Scientist: The target is a peptidyl-prolyl cis-trans isomerase from Lachnospiraceae, possibly one domain of it, and the binder is a 69-residue minibinder. Here are the two starting sequences.

Target: MNQKPIIEITVNENAVIHFELWPEITPIACASVMRLAEKRIFDGRAIERLEPGFVLQPLFFDGVDPQIDIMIKPEFKTNPENAKITFHRGIVAMAGDPENSSGSQYYITLAASERLNGNFTVIGKVIDGWDEIERLEHVEVEEAIEPQSGFVYHRPVKTEMITKVRLIK

Starting binder: MEAYEEFLENKDSMTLVERFDAVLDVREELYELGATSEELAKFVYSFMDVKDVENLYEEIMERIKENNQ

Where does the binder sit?

Colleague: Against two stretches of the target. One is helical: Pro27, Ile28, Ala31, Ser32, Arg35 and Lys39. The other is loops: Pro66 through Lys73, plus Glu99 and Asn100. Much of that surface is nonpolar, with a few charged residues. The structures and binding effects we discuss are all model predictions, not experimental findings.

Scientist: The starting design is our first reference. Gain, loss or no change from L24E plus Y45R, in helices 2 and 3?

Colleague: Loss, and a large one by prediction. In the reference, Leu24 packs against the target's Arg35 and Ile70. Tyr45 packs on Met71, Ile72 and Lys73, and its side chain hydrogen-bonds to Asn100 and to the backbones of Ile72 and Glu99. The double mutant has no reliable predicted pose. Arg45 may suffer from putting positive charge near Lys73, but the pair can't be separated. The reference stays.

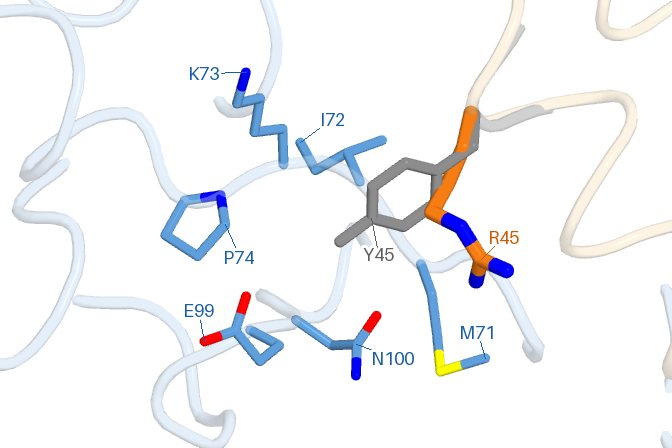
Y45R, variant laid onto the earlier design's pose: old side chain gray, new one orange, target Met71, Ile72, Lys73, Pro74, Glu99 and Asn100 blue. Only one of the repeated predictions is pictured each time, with dashes for its possible hydrogen bonds; the text counts only contacts that most of the models share.

Scientist: Would swapping the reference for the V17I mutant, in helix 2, improve our hit against the target?

Colleague: No, a large predicted setback. Val17 packs on the target's Pro27, while Ile17 holds no lasting contact with the target. Isoleucine is slightly bulkier, so perhaps the space there is tight. We keep Val17.

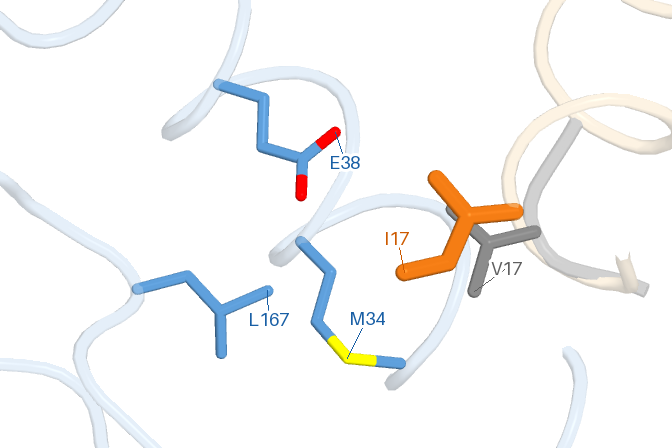
V17I, with the old binder laid onto the new pose and target residues Met34, Glu38 and Leu167 drawn.

Scientist: Is Y45T likely to make the binder stickier toward the target?

Colleague: No, likely less sticky, by a plain margin. Tyr45's broad packing and side-chain hydrogen bonds give way to a faint touch on the target's Met71. Threonine is probably too small to cover the same surface. Tyr45 stays.

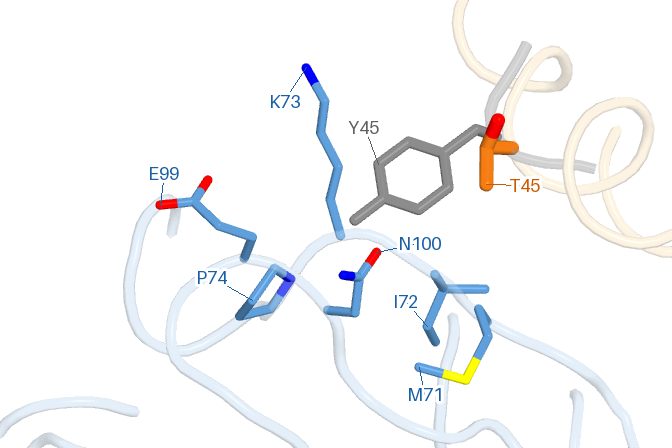
Y45T beside target residues Met71, Ile72, Lys73, Pro74, Glu99 and Asn100.

Scientist: Gain, loss or no change from Y45H with F47D, the latter in the loop after helix 3?

Colleague: No change predicted. His45 keeps only a backbone-to-backbone hydrogen bond with the target's Met71. Phe47 packed on Ile28; Asp47 packs on Lys73 instead. Nearby, the binder's Leu40 now packs on Pro66, and Ser46 packs on Ile72 and hydrogen-bonds to Lys73's backbone. Those new contacts may offset the lost ones. The reference is unchanged.

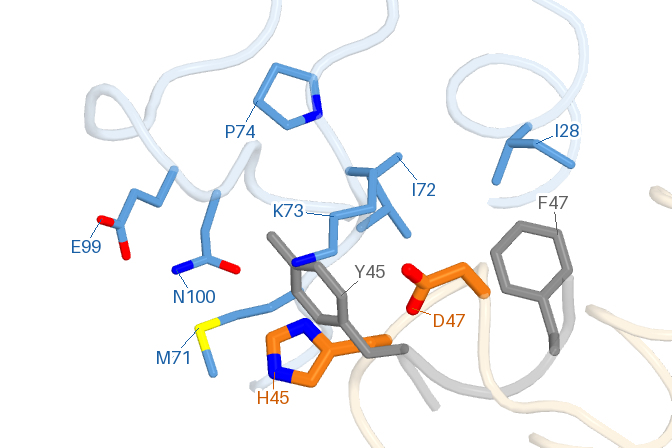
Y45H and F47D beside target residues Ile28, Met71, Ile72, Lys73, Pro74, Glu99 and Asn100.

Scientist: Would swapping the reference for the D21N, Y45M mutant improve our hit?

Colleague: No, it's predicted to be a lateral change. Asp21, in helix 2, has a salt bridge and a backbone hydrogen bond to the target's Arg35; Asn21 keeps only the hydrogen bond. Met45 still packs on Met71 and Lys73. Asp25 and Glu28 also pair with Arg35, which may cushion the lost charge. Neither mutation is carried forward.

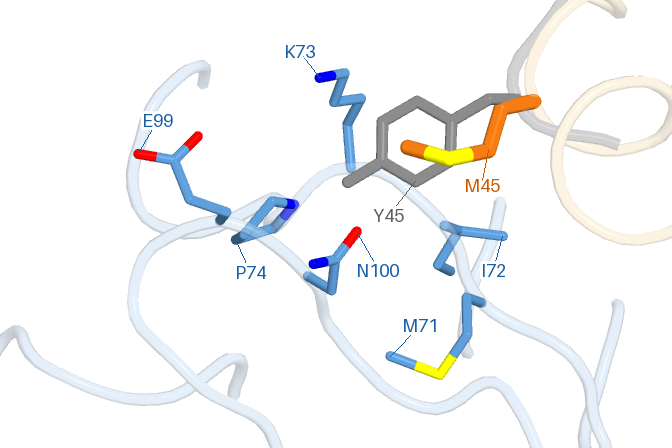
Y45M beside target residues Met71, Ile72, Lys73, Pro74, Glu99 and Asn100.

Scientist: Is E28Q, also in helix 2, likely to make the binder stickier?

Colleague: No, likely unchanged. Glu28 forms a salt bridge with the target's Arg35, and neutral Gln28 makes no lasting contact. Asp21 and Asp25 still offer Arg35 negative charge, so this one may be partly redundant. Glu28 stays.

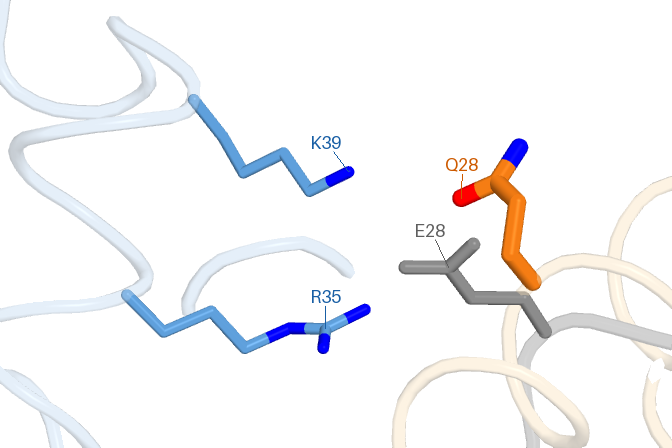
E28Q beside target residues Arg35 and Lys39.

Scientist: Gain, loss or no change from R27E, next door in the same helix?

Colleague: Loss, a large one by prediction. Arg27 packs on the target's Pro66, and its side chain hydrogen-bonds to the backbones of Pro66 and Asp69. With Glu27 the model no longer settles on a trustworthy pose. Reversing the charge close to acidic Asp69 is a likely cause. Arg27 stays.

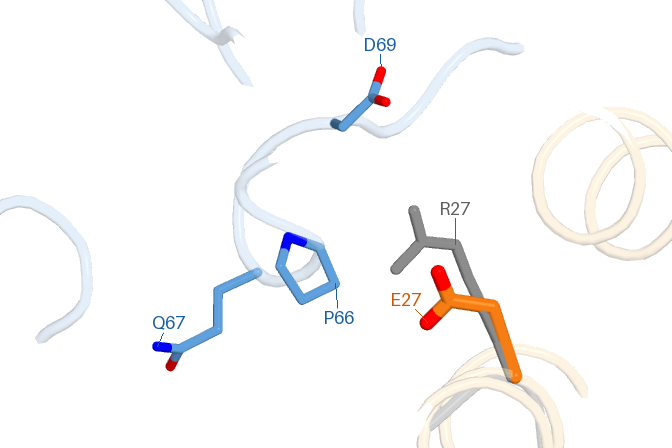
R27E, variant laid onto the earlier design's pose, with target residues Pro66, Gln67 and Asp69.

Scientist: Would swapping the reference for the L16M, V17T mutant improve our hit? Both sit early in helix 2.

Colleague: No, a large predicted setback. Leu16 packs on the target's Ile28 and Val17 on Pro27; the double mutant has no dependable pose. Threonine is more polar than valine, which may suit Pro27 poorly, but the pair doesn't show which mutation does the harm. The reference holds.

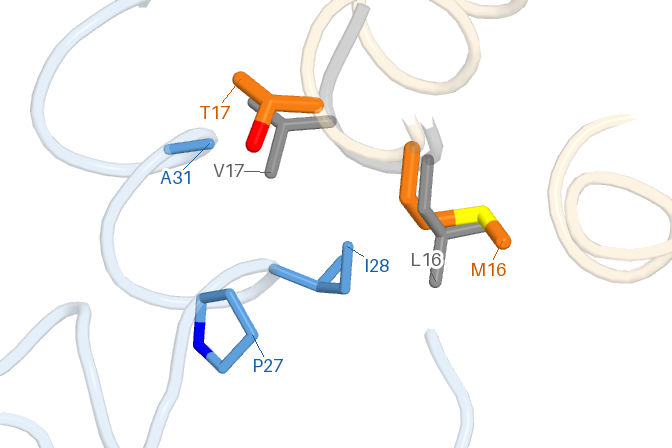
L16M and V17T, variant laid onto the earlier design's pose, with target residues Pro27, Ile28 and Ala31.

Scientist: Is L24M with Y31M, both in helix 2, likely to make the binder stickier?

Colleague: Yes, likely stickier, by a plain margin. Yet the contacts look the same: residue 24 packs on the target's Arg35 and Ile70 before and after, and residue 31 on Pro66. So they don't explain the gain, and we can't divide the credit. Met24 and Met31 both enter the new reference.

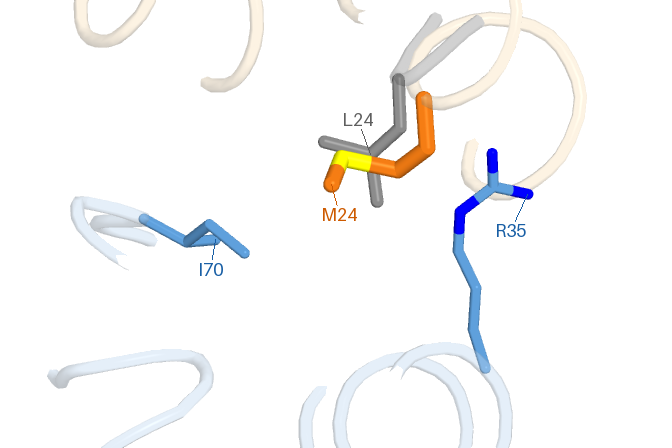
L24M beside target residues Arg35 and Ile70.

Scientist: On that new reference, gain, loss or no change from Y45M alone?

Colleague: No change predicted. Met45 gives up Tyr45's hydrogen bonds to Asn100 and to the backbones of Ile72 and Glu99, but still packs on the target's Met71, Ile72 and Lys73. Its long, nonpolar side chain probably preserves enough of the packing. Tyr45 remains in the reference.

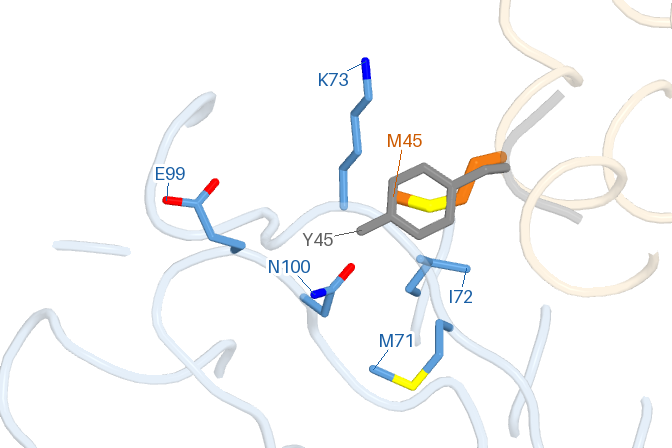
Y45M beside target residues Met71, Ile72, Lys73, Glu99 and Asn100.

Scientist: Would swapping the reference for Y45M plus K65R, in helix 4, improve our hit?

Colleague: No, a lateral change by prediction. Met45 again trades the hydrogen bonds for packing on the target's Met71, Ile72 and Lys73. Neither Lys65 nor Arg65 holds steady contact with the target, and both are positively charged, so little difference is expected there. The reference stays.

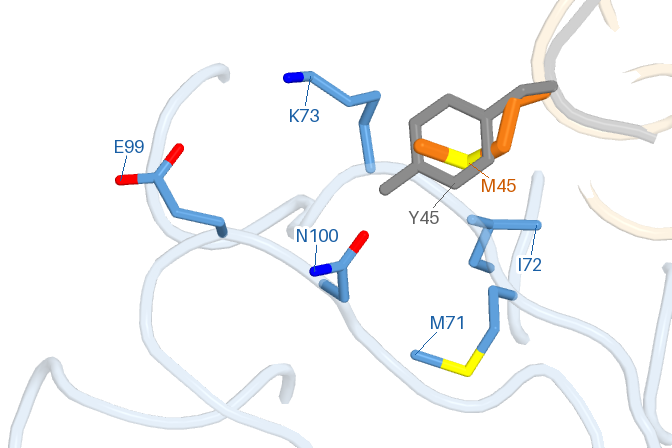
Y45M, from the mutant with K65R, beside target residues Met71, Ile72, Lys73, Glu99 and Asn100.

Scientist: Is M31Y, which restores the original tyrosine, together with Y45M likely to make the binder stickier?

Colleague: No, likely less sticky, by a plain margin. Tyr31 packs on the target's Pro66 just as Met31 does, and Met45 packs on Met71 and Ile72. Y45M alone is predicted neutral on this reference, so suspicion falls on Tyr31, though M31Y alone is untested and the contacts don't show why. Met31 stays.

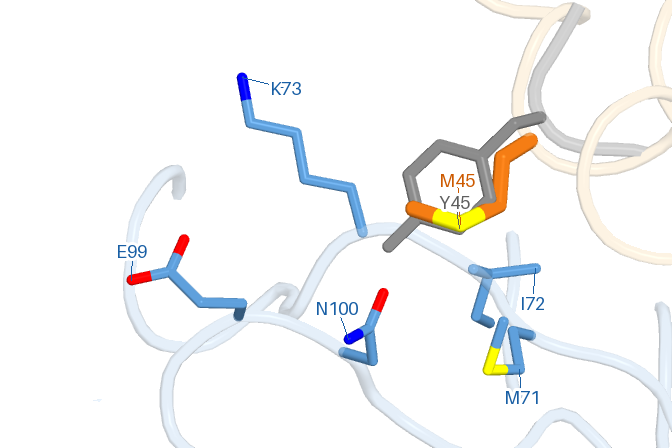
Y45M, from the mutant with M31Y, beside target residues Met71, Ile72, Lys73, Glu99 and Asn100.

Scientist: Gain, loss or no change from F20H, in helix 2?

Colleague: Loss, and a large one by prediction. Phe20 packs on the target's Ile28, Ala31 and Ser32. His20 leaves no pose worth trusting. Histidine is aromatic too, but more polar, and probably suits this largely nonpolar patch less well. Phe20 stays.

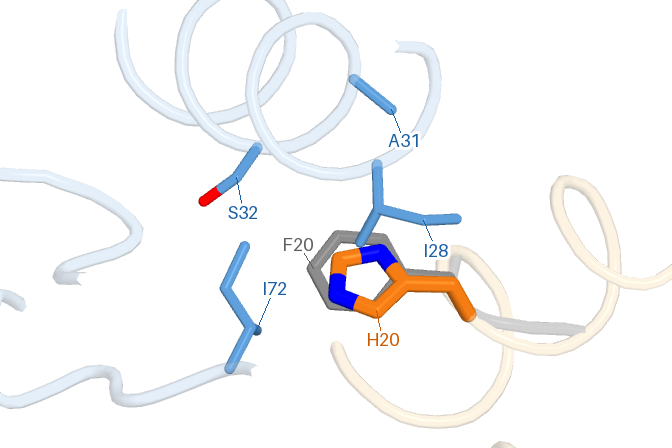
F20H, variant laid onto the earlier design's pose, with target residues Ile28, Ala31, Ser32 and Ile72.

Scientist: Would swapping the reference for the M48D mutant, in the loop after helix 3, improve our hit?

Colleague: Yes, a large predicted improvement. Met48 has no steady contact, whereas Asp48 packs on the target's Lys73 and forms a salt bridge with it. Tyr45 also shifts: it gains a backbone hydrogen bond to Lys73 and packing on Asn100, but loses its side-chain bonds to Asn100 and Ile72's backbone. Opposite charges meeting at Lys73 are the likely reason. Asp48 joins Met24 and Met31 in the reference.

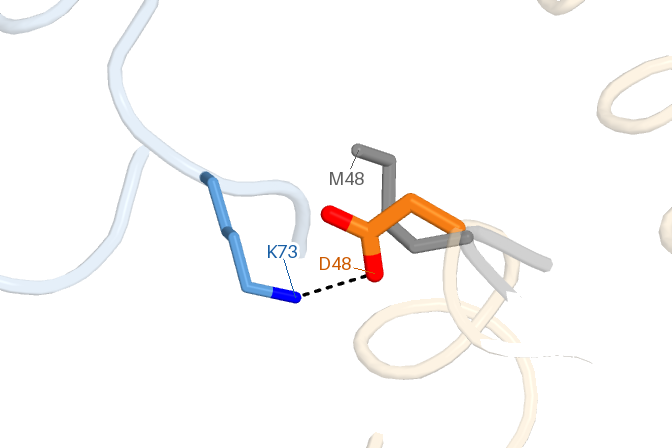
M48D beside target residue Lys73.

Scientist: Is L16Q likely to make the binder stickier?

Colleague: No, likely unchanged. Gln16 still packs on the target's Ile28, as Leu16 does, which may be why the swap is tolerated. Elsewhere, Tyr45's backbone hydrogen bond and Asp48's salt bridge to Lys73 both disappear, and the contacts don't explain why that costs nothing. Leu16 stays.

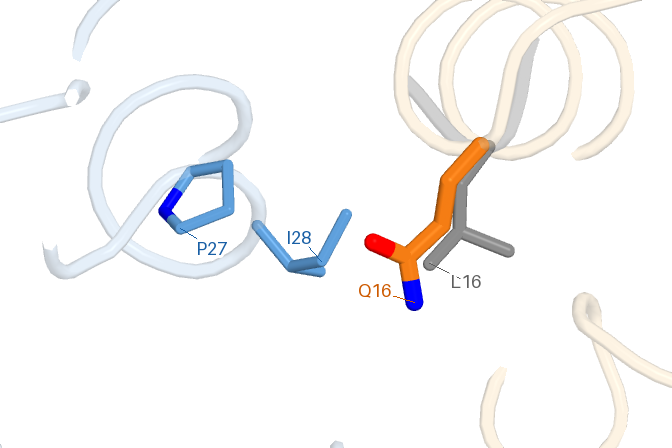
L16Q beside target residues Pro27 and Ile28.

Scientist: Gain, loss or no change from D25P, in the middle of helix 2?

Colleague: Loss, a large one by prediction. Asp25 has a salt bridge with the target's Arg35; Pro25 only packs on it, and Glu28 loses its packing on Lys39. Proline removes the charge and also tends to disrupt helices, so either could be to blame. Asp25 stays.

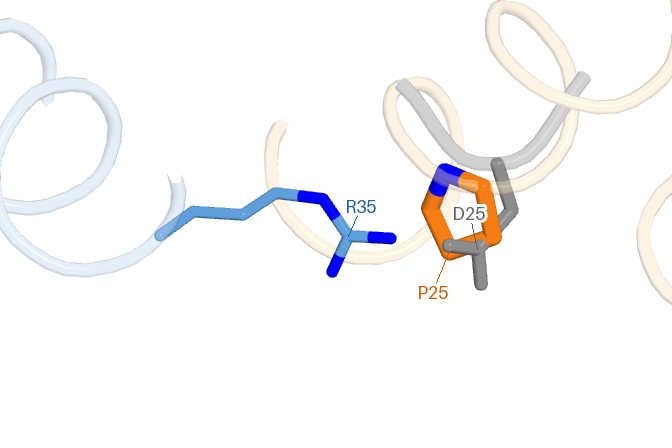
D25P beside target residue Arg35.

Scientist: Would swapping the reference for the V44T mutant, in helix 3, improve our hit?

Colleague: No, a lateral change by prediction. Val44 only grazes the target's Ile70, Met71 and Ile72. Thr44 packs on Ile70, and its side chain hydrogen-bonds to Met71's backbone. The contacts don't explain why this brings no predicted benefit. Val44 stays.

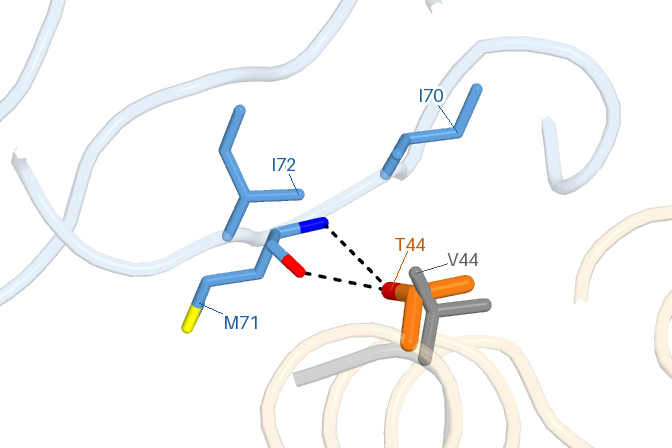
V44T beside target residues Ile70, Met71 and Ile72.

Scientist: Is A41I with Y45M, both in helix 3, likely to make the binder stickier?

Colleague: No, likely unchanged. Ala41 lightly touches the target's Asp69 and Met71, and larger Ile41 packs on both. Met45 packs on Met71 and Ile72 but loses Tyr45's hydrogen bonds to Met71, Lys73 and Glu99, and its packing on Lys73 and Asn100. The gain at 41 may balance the loss at 45. Neither is kept.

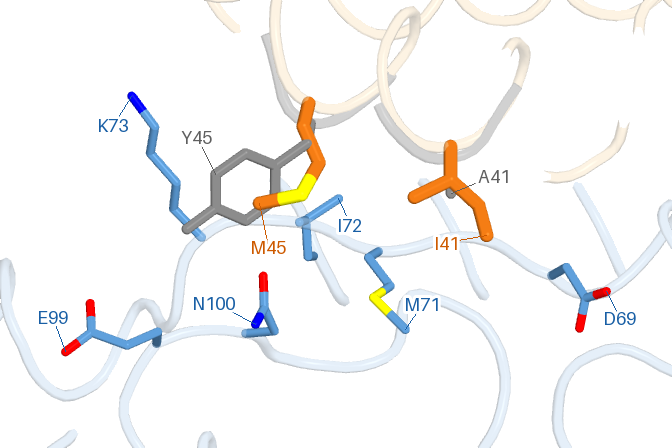
A41I and Y45M beside target residues Asp69, Met71, Ile72, Lys73, Glu99 and Asn100.

Scientist: So which design comes out best?

Colleague: The starting design with L24M, Y31M and M48D, predicted to be far better than where it began, with a confident modelled interface.

Final binder: MEAYEEFLENKDSMTLVERFDAVMDVREELMELGATSEELAKFVYSFDDVKDVENLYEEIMERIKENNQ

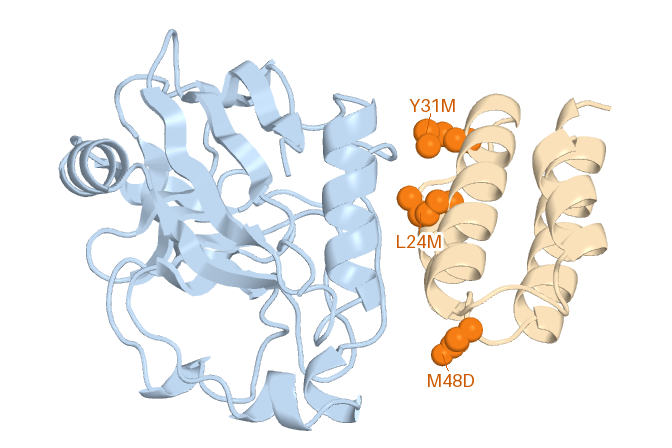
The whole final complex, target pale blue and binder pale orange, with the side chains that differ from the start as orange spheres.

Scientist: What does this target want from a binder?

Colleague: On the helical side, the predictions favor keeping Val17 and Phe20 against Pro27, Ile28 and their neighbors. Position 16 is more forgiving, since glutamine does as well as leucine. Arg35 favors acids around it: Asp21, Asp25 and Glu28. Neutralizing 28 alone, or 21 alongside Y45M, is tolerated, but proline at 25 is best avoided.

Scientist: And the loop side?

Colleague: Arg27 looks important beside Pro66 and Asp69, and an acid there is disfavored. Position 45 favors a side chain that can cover Met71 and its neighbors: tyrosine or methionine, not threonine. Arginine is doubtful, having been tried only with L24E. Position 48 favors an acid facing Lys73, the clearest single gain. Methionines at 24 and 31 are favored as a pair, with their separate shares unresolved.